# Reading a minibinder's interface with an amidase

A tryptophan sits in a loop of our target, an amidase, with a proline and a histidine beside it and a phenylalanine on a neighboring loop. What should a helical minibinder of 79 residues set against such a surface?

The target sequence: MKYQSIAVLAATIALAAAAPPQTAAPQPGASVTIANFAYAPATLTIAAGTTVRFRNDDSDAHTVTADDGMFDSGGLDAHGTYQHTFDQPGTYRYVCAIHPWMKGTIVVTPR

The starting binder: SEEDRREVEREIEEVVDEVEEDIEERLSEEHQEIVFGEIEEDKADLRETLLKKSRLMRREVLRDFKKWILRLIEQYANA

In silico complex, binder last:
């Protein structure tokens, strides 16, 4: 039996937030650079337990403010830094509270 | 209000108009499409933020938005 309606099922796969489990050796700290009104990399994948260092290389002030409120750097002036350790697996979206077009994502995989 | 929404839309479009000539003069057609696309994607969040601000604060956010676009132009012009 051919299920040509099954093409609808392929489209619904895009709705599944399937984060594949990953087990990795302890990794060194990770970093995000804030420059040109952007976070680089815009999406960073890390293992649970990783500390991420954010550094503002812009002359303008920025923030690292989580959508869910779990972390917030407050104002980072030029050369300001902020660190956060992500212990729990999940996807953590964040923005600059001053500049709403600046968006970033941290994907935390299980240890 | 609806009047505030129209004013904010006009303010955003004024910024885009101010940079449009630079985008068209300095960037390839491929890069123009990318830059205009990024501007369009971000307008919704910008609009909602501006509606919560005083007129003075709107000017400051819009100045920084223009600054971001100019830096984006420089990145693609130097590529």
């Amino acid at each position: 039996m051919k299920y040509q309606s099954i093409a609808v099922l392929a489209a619904t796969i895009a709705l599944a937030a399937a984060a594949p489990p990953q087990t990795a050796a302890p990794q060194p700290g990770a970093s995000v650079t804030i420059a040109n009104f952007a976070y680089a990399p815009a999406t960073l994948t890390i293992a649970a337990g990783t500390t991420v260092r954010f550094r503002n290389d812009d002359s303008d002030a920025h923030t690292v403010t989580a959508d869910d409120g779990m972390f917030d750097s407050g104002g980072l002036d030029a050369h300001g830094t902020y660190q956060h350790t992500f212990d729990q697996p999940g996807t953590y979206r964040y923005v600059c509270a001053i500049h709403p077009w600046m968006k970033g994502t941290i994907v935390v995989t299980p240890r | 209000s609806e009047e505030d929404r129209r004013e904010v839309e006009r303010e955003i479009e004024e910024v885009v108009d101010e940079v449009e000539e630079d985008i068209e003069e300095r960037l390839s057609e491929e890069h123009q499409e990318i830059v205009f696309g990024e501007i369009e994607e971000d307008k919704a969040d910008l609009r909602e933020t501006l509606l919560k601000k005083s007129r003075l604060m709107r000017r400051e956010v819009l100045r920084d938005f223009k600054k971001w676009i100019l830096r984006l132009i420089e990145q693609y012009a130097n590529a």

Every structure and binding outcome here is computed, and none is measured. Each candidate is compared with its parent, the best design so far, and every swap is in the binder. In the starting model, helix 2 meets the target's P100, W101 and K103, while helix 3 meets its N36, F37, D58, D60, H99 and W101.

## 1. L46Y+Q75K

L46 on helix 2 rests against target W101, and Q75 on helix 3 grazes target N36. True or false: L46Y+Q75K should outperform the parent. False: it is predicted to bind far more weakly.

The binder can no longer be placed with confidence. Tyrosine may be too bulky or polar here, but we cannot separate the two swaps. We keep the starting design.

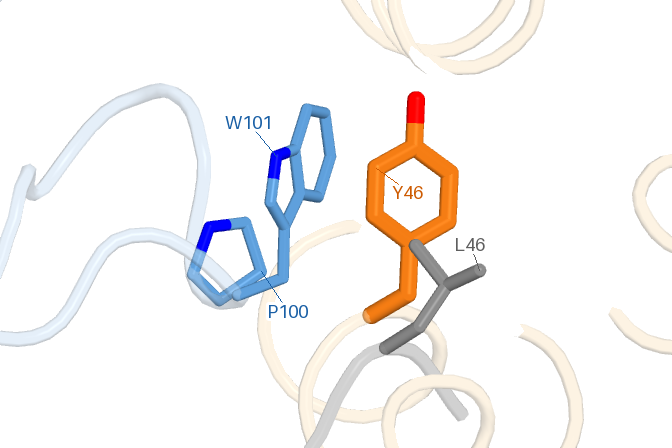
L46Y near target P100 and W101, with the old side chain gray, the new one orange and target residues blue. Only one of the repeated predictions is pictured each time, with dashes for its possible hydrogen bonds; the text counts only contacts that most of the models share.

## 2. D42W

D42, on helix 2, also lies against target W101. What does D42W do to binding? It weakens predicted binding, so the parent stays.

No reliable arrangement emerges, leaving no contacts to inspect. Perhaps a second large ring cannot fit beside W101.

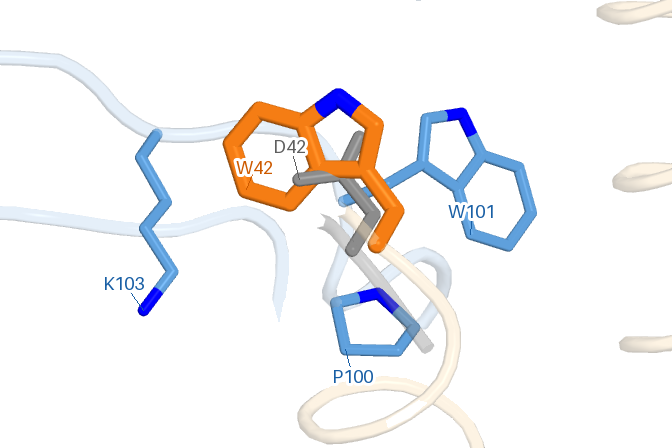
D42W with target P100, W101 and K103.

## 3. D42I

Take the same aspartate beside target W101. Does D42I improve binding, or is it a liability? It improves modelled binding, and this candidate becomes the parent.

I42 still touches W101. A moderately sized hydrocarbon probably suits the ring better than a charged carboxylate does, without tryptophan's bulk.

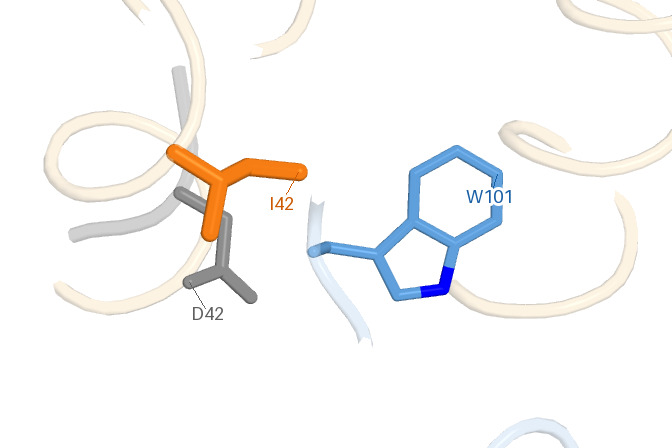
D42I beside target W101.

## 4. W68K

On helix 3, W68 lies against the target's F37 and W101. Does W68K reduce binding? No, predicted binding rises sharply, and we carry the swap forward.

K68 keeps both aromatic contacts and adds a hydrogen bond to the backbone of target N36, while binder D45 now reaches W101. Lysine seems to do two jobs: its hydrocarbon stem lies along the rings, and its amine finds a polar partner.

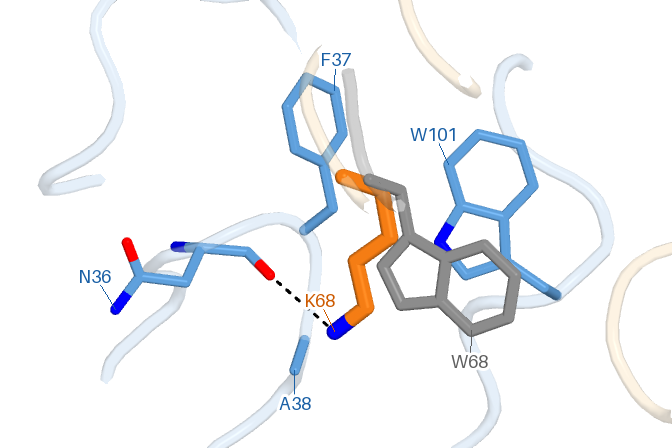
W68K among target N36, F37, A38 and W101.

## 5. L46H

In this parent, L46 touches target P100 as well as W101. True or false: L46H should bind better. False: the prediction is far worse, and leucine stays.

The binder's placement becomes uncertain. As with the tyrosine candidate, a polar ring may be a poor substitute for leucine against these largely nonpolar partners.

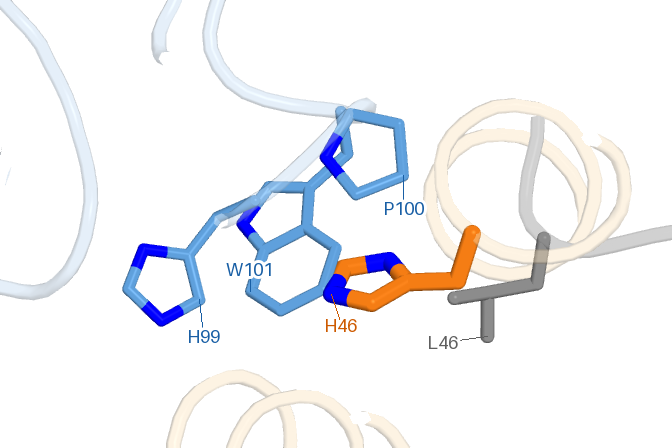
L46H laid onto the parent's pose, with target H99, P100 and W101.

## 6. F65I

F65 on helix 3 leans on target W101. What does F65I do to binding? It greatly weakens computed binding, so we keep phenylalanine.

I65 still meets W101, and binder V61 and K68 gain contacts. However, binder I42 loses W101, and D45 and L46 lose target P100. The smaller, branched side chain may shift how the binder sits, at the expense of helix 2.

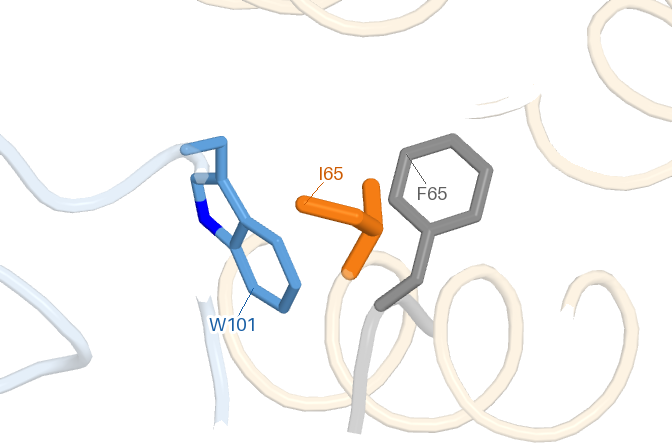
F65I beside target W101.

## 7. K68A

K68 touches target F37 and W101 and hydrogen-bonds to the N36 backbone. Does K68A improve binding, or is it a liability? It is a predicted liability, and lysine stays.

Alanine still touches both rings but loses the hydrogen bond. Tryptophan lacks that bond too, which suggests it is part of lysine's advantage.

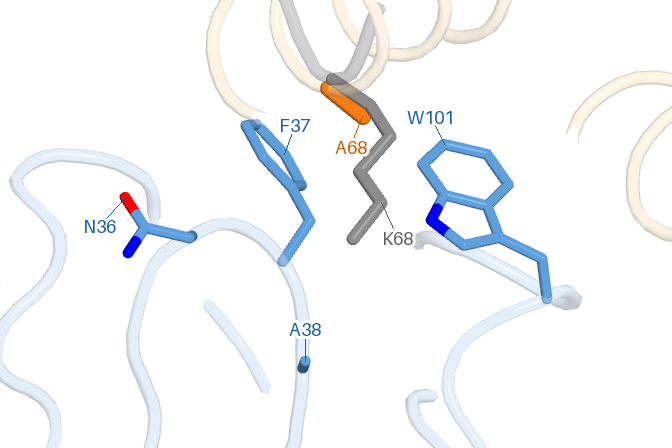
K68A with target N36, F37, A38 and W101.

## 8. T49A+E60H

T49 on helix 2 sits against target P100, while the binder's E60, on helix 3, has no steady partner. Does T49A+E60H reduce binding? No, it increases predicted binding, and both swaps enter the parent.

A49 keeps the proline contact, and H60 brushes target I98. Alanine may fit more easily and favor the helix, or histidine may help at the edge, but neither is tested alone.

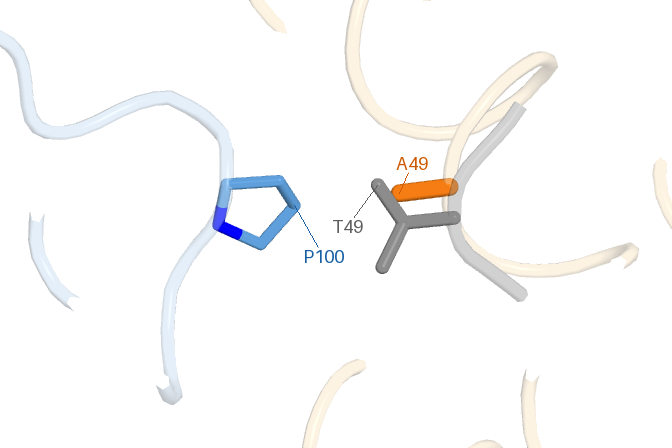
T49A beside target P100.

## 9. I42V

Return to I42, against target W101. True or false: I42V should outperform the parent. False: it is expected to bind less well, so isoleucine stays.

V42 still reaches W101, but binder L46 loses target P100 as V61 gains it. With valine, aspartate and tryptophan all trailing, this position seems to need a nonpolar side chain of about isoleucine's size.

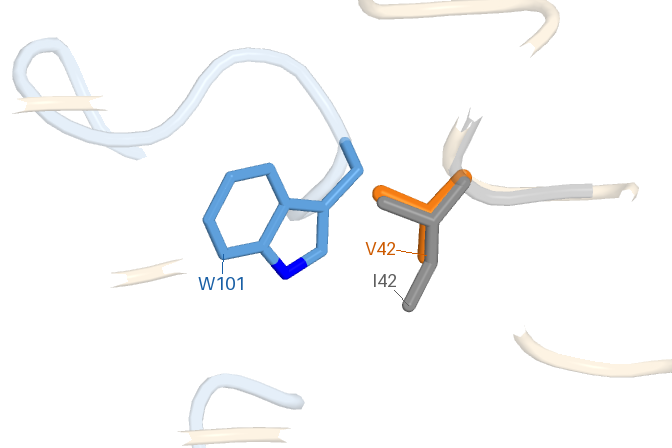
I42V beside target W101, with the parent laid onto the new pose.

## 10. R71G

R71 on helix 3 touches target N36 and F37 and forms salt bridges with target D58 and D60. What does R71G do to binding? Nothing notable: predicted binding holds steady, and the parent stays.

Glycine loses the bridges and only skims N36, while binder K68 engages N36 more closely. That may compensate, or the bridges may be worth little in competition with water.

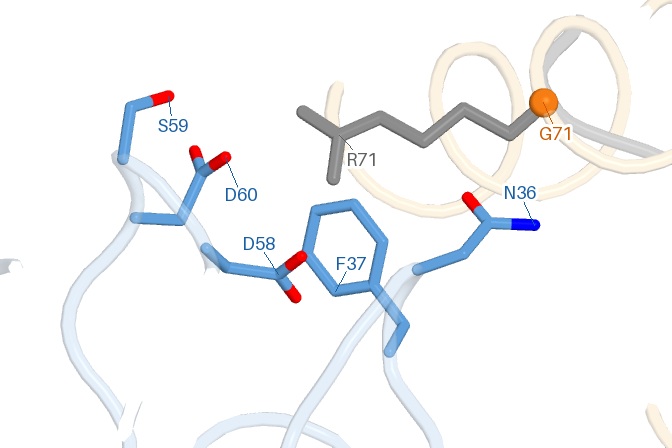
R71G with target N36, F37, D58, S59 and D60.

## 11. E20R

E20 on helix 1 makes no lasting contact with the target. Does E20R improve binding, or is it a liability? Neither: it is computed to be neutral, and we leave it behind.

Arginine finds no partner on the target either, so the charge reversal is probably too distant to matter.

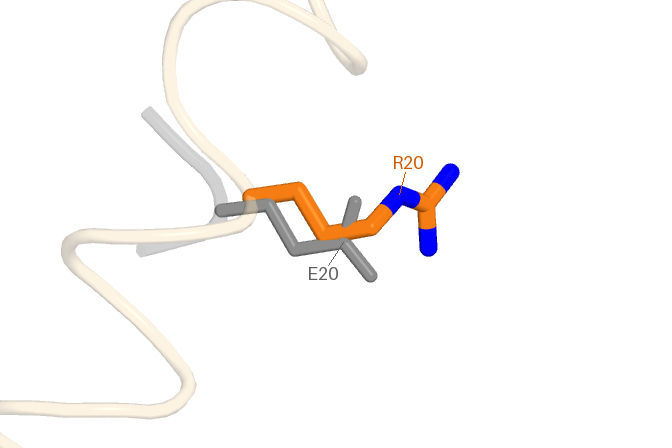
E20R, with no target residue close enough to draw.

## 12. K67Y

K67 on helix 3 lies along target F37 and forms a salt bridge with target D60. Does K67Y reduce binding? Yes, in the prediction it does, and we keep lysine.

Tyrosine preserves the F37 contact but loses the bridge. This charge pair appears to matter more than those of binder R71.

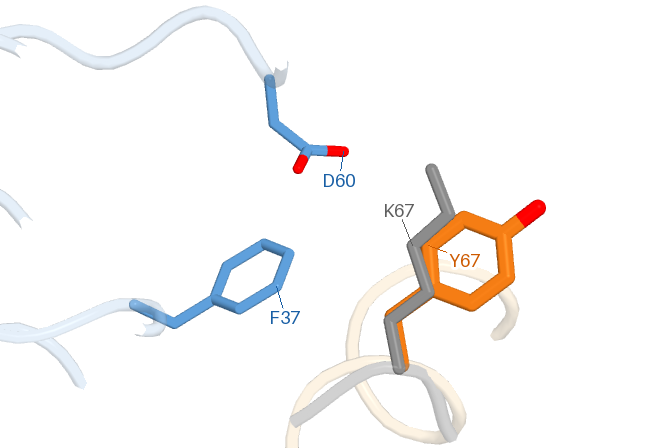
K67Y with target F37 and D60.

## 13. E20R+R71G

Now pair the remote E20 with R71, which meets target N36, F37, D58 and D60. True or false: E20R+R71G should outperform the parent. False: they are predicted roughly to tie, and neither swap is kept.

R20 stays clear of the target, G71 grazes N36, and binder K68 again adds contact there. The two neutral swaps show no sign of cooperating.

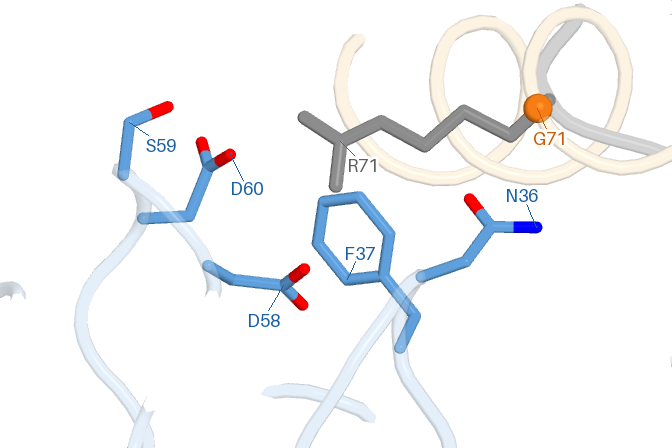
R71G in the paired candidate, with target N36, F37, D58, S59 and D60.

## 14. R71Y

Suppose a ring replaces R71, the partner of target D58 and D60. What does R71Y do to binding? Modelled binding hardly moves, and the parent stays.

Tyrosine touches and hydrogen-bonds to target N36, giving up F37 and both bridges. Given the glycine result, a tolerant position is the simplest explanation.

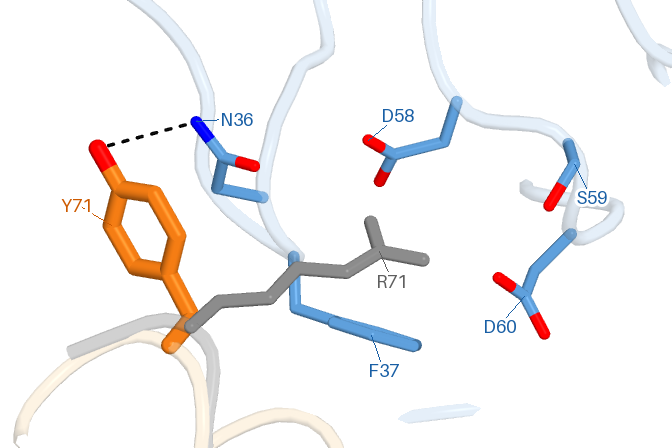
R71Y with target N36, F37, D58, S59 and D60.

## 15. D45L

D45 on helix 2 touches target P100 and W101 and forms a salt bridge with K103, on a target strand. Does D45L improve binding, or is it a liability? Neither, by prediction, so aspartate remains.

Leucine lies against all the same residues. Nonpolar contact may repay the loss of the charge pair.

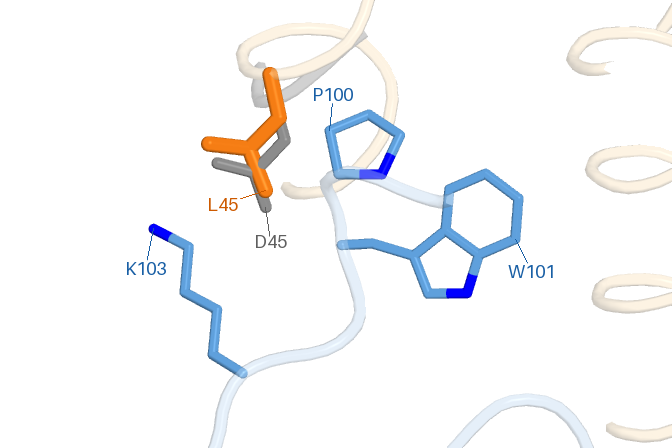
D45L with target P100, W101 and K103.

## 16. R71K

Consider keeping the positive charge where R71 meets target D58 and D60. Does R71K reduce binding? No, predicted binding holds, and the parent is unchanged.

Lysine touches target N36 and F37 but forms neither bridge, further evidence that those bridges are dispensable.

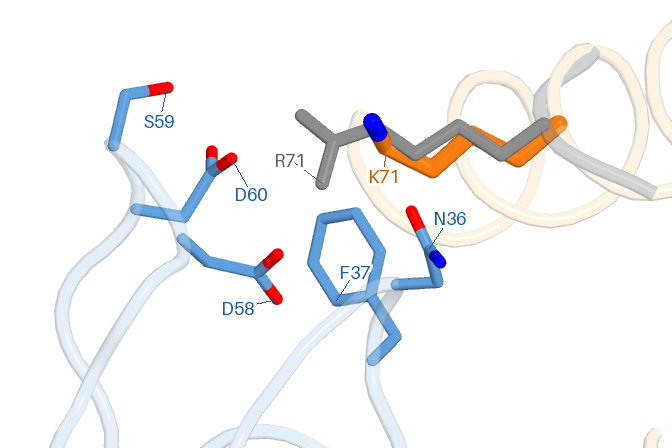
R71K with target N36, F37, D58, S59 and D60.

## 17. D64K

D64 on helix 3 touches target F37 and H99 and hydrogen-bonds to H99, but sits near the like charge of target D60. True or false: D64K should outperform the parent. False: predicted binding falls steeply, and aspartate stays.

The complex has no dependable arrangement. Losing the H99 bond, or forcing in a longer side chain, probably costs more than relieving the repulsion gains.

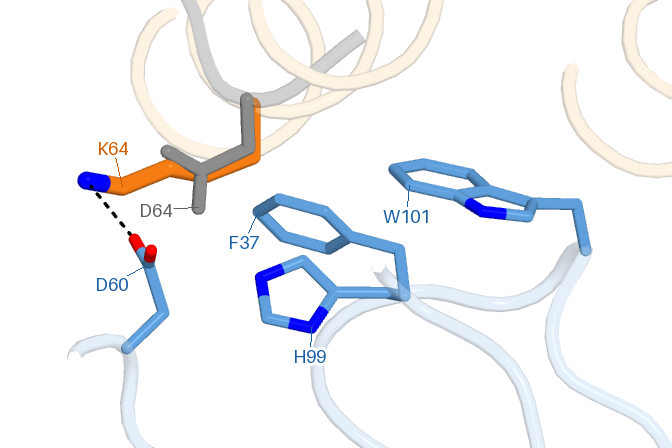
D64K with target F37, D60, H99 and W101.

## 18. V61M

V61 on helix 3 only brushes target I98, P100 and W101. What does V61M do to binding? It weakens computed binding, so valine stays.

Methionine makes firmer contact with P100 but loses the light touches on either side. There may be too little room for a longer side chain, though the contacts do not settle it.

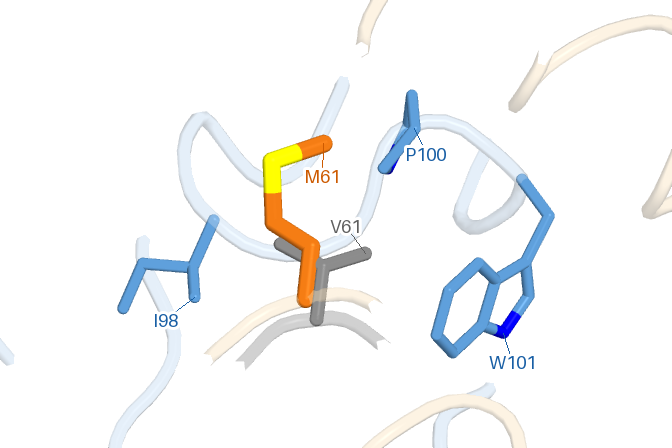
V61M with target I98, P100 and W101.

## What does this target want?

The best design is candidate 8, which carries D42I+T49A+E60H+W68K. It is predicted to bind far better than the start, with a confidently modelled interface.

Its sequence: SEEDRREVEREIEEVVDEVEEDIEERLSEEHQEIVFGEIEEIKADLREALLKKSRLMRRHVLRDFKKKILRLIEQYANA

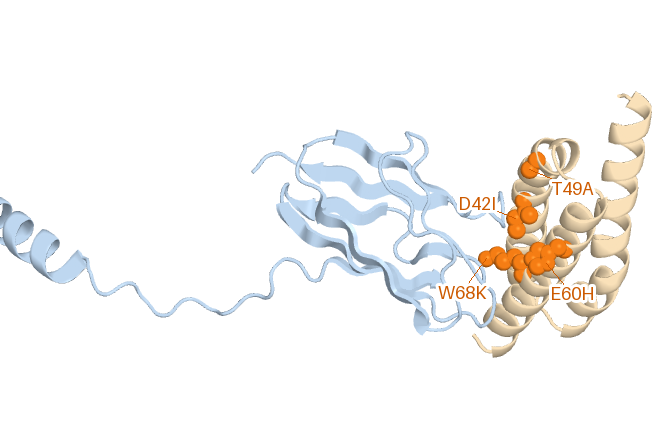
The whole final complex, with the target pale blue, the binder pale orange and the side chains that differ from the start as orange spheres.

Around the target's P100 and W101, the predictions favor closely fitted nonpolar side chains on the binder: isoleucine at 42, leucine at 46 and phenylalanine at 65. Alanine at 49 and histidine at 60 are favored as a pair. Along target F37, they favor binder residues that touch the ring while reaching a polar partner on the target: D64 to H99, K67 to D60 and K68 to the N36 backbone.

They argue against tryptophan, aspartate or valine at 42, polar rings at 46, methionine at 61 and isoleucine at 65, and against giving up the polar links at 64, 67 and 68. Binder positions 20, 45 and 71 tolerate the swaps tried, so a salt bridge in a model needs testing before we count on it.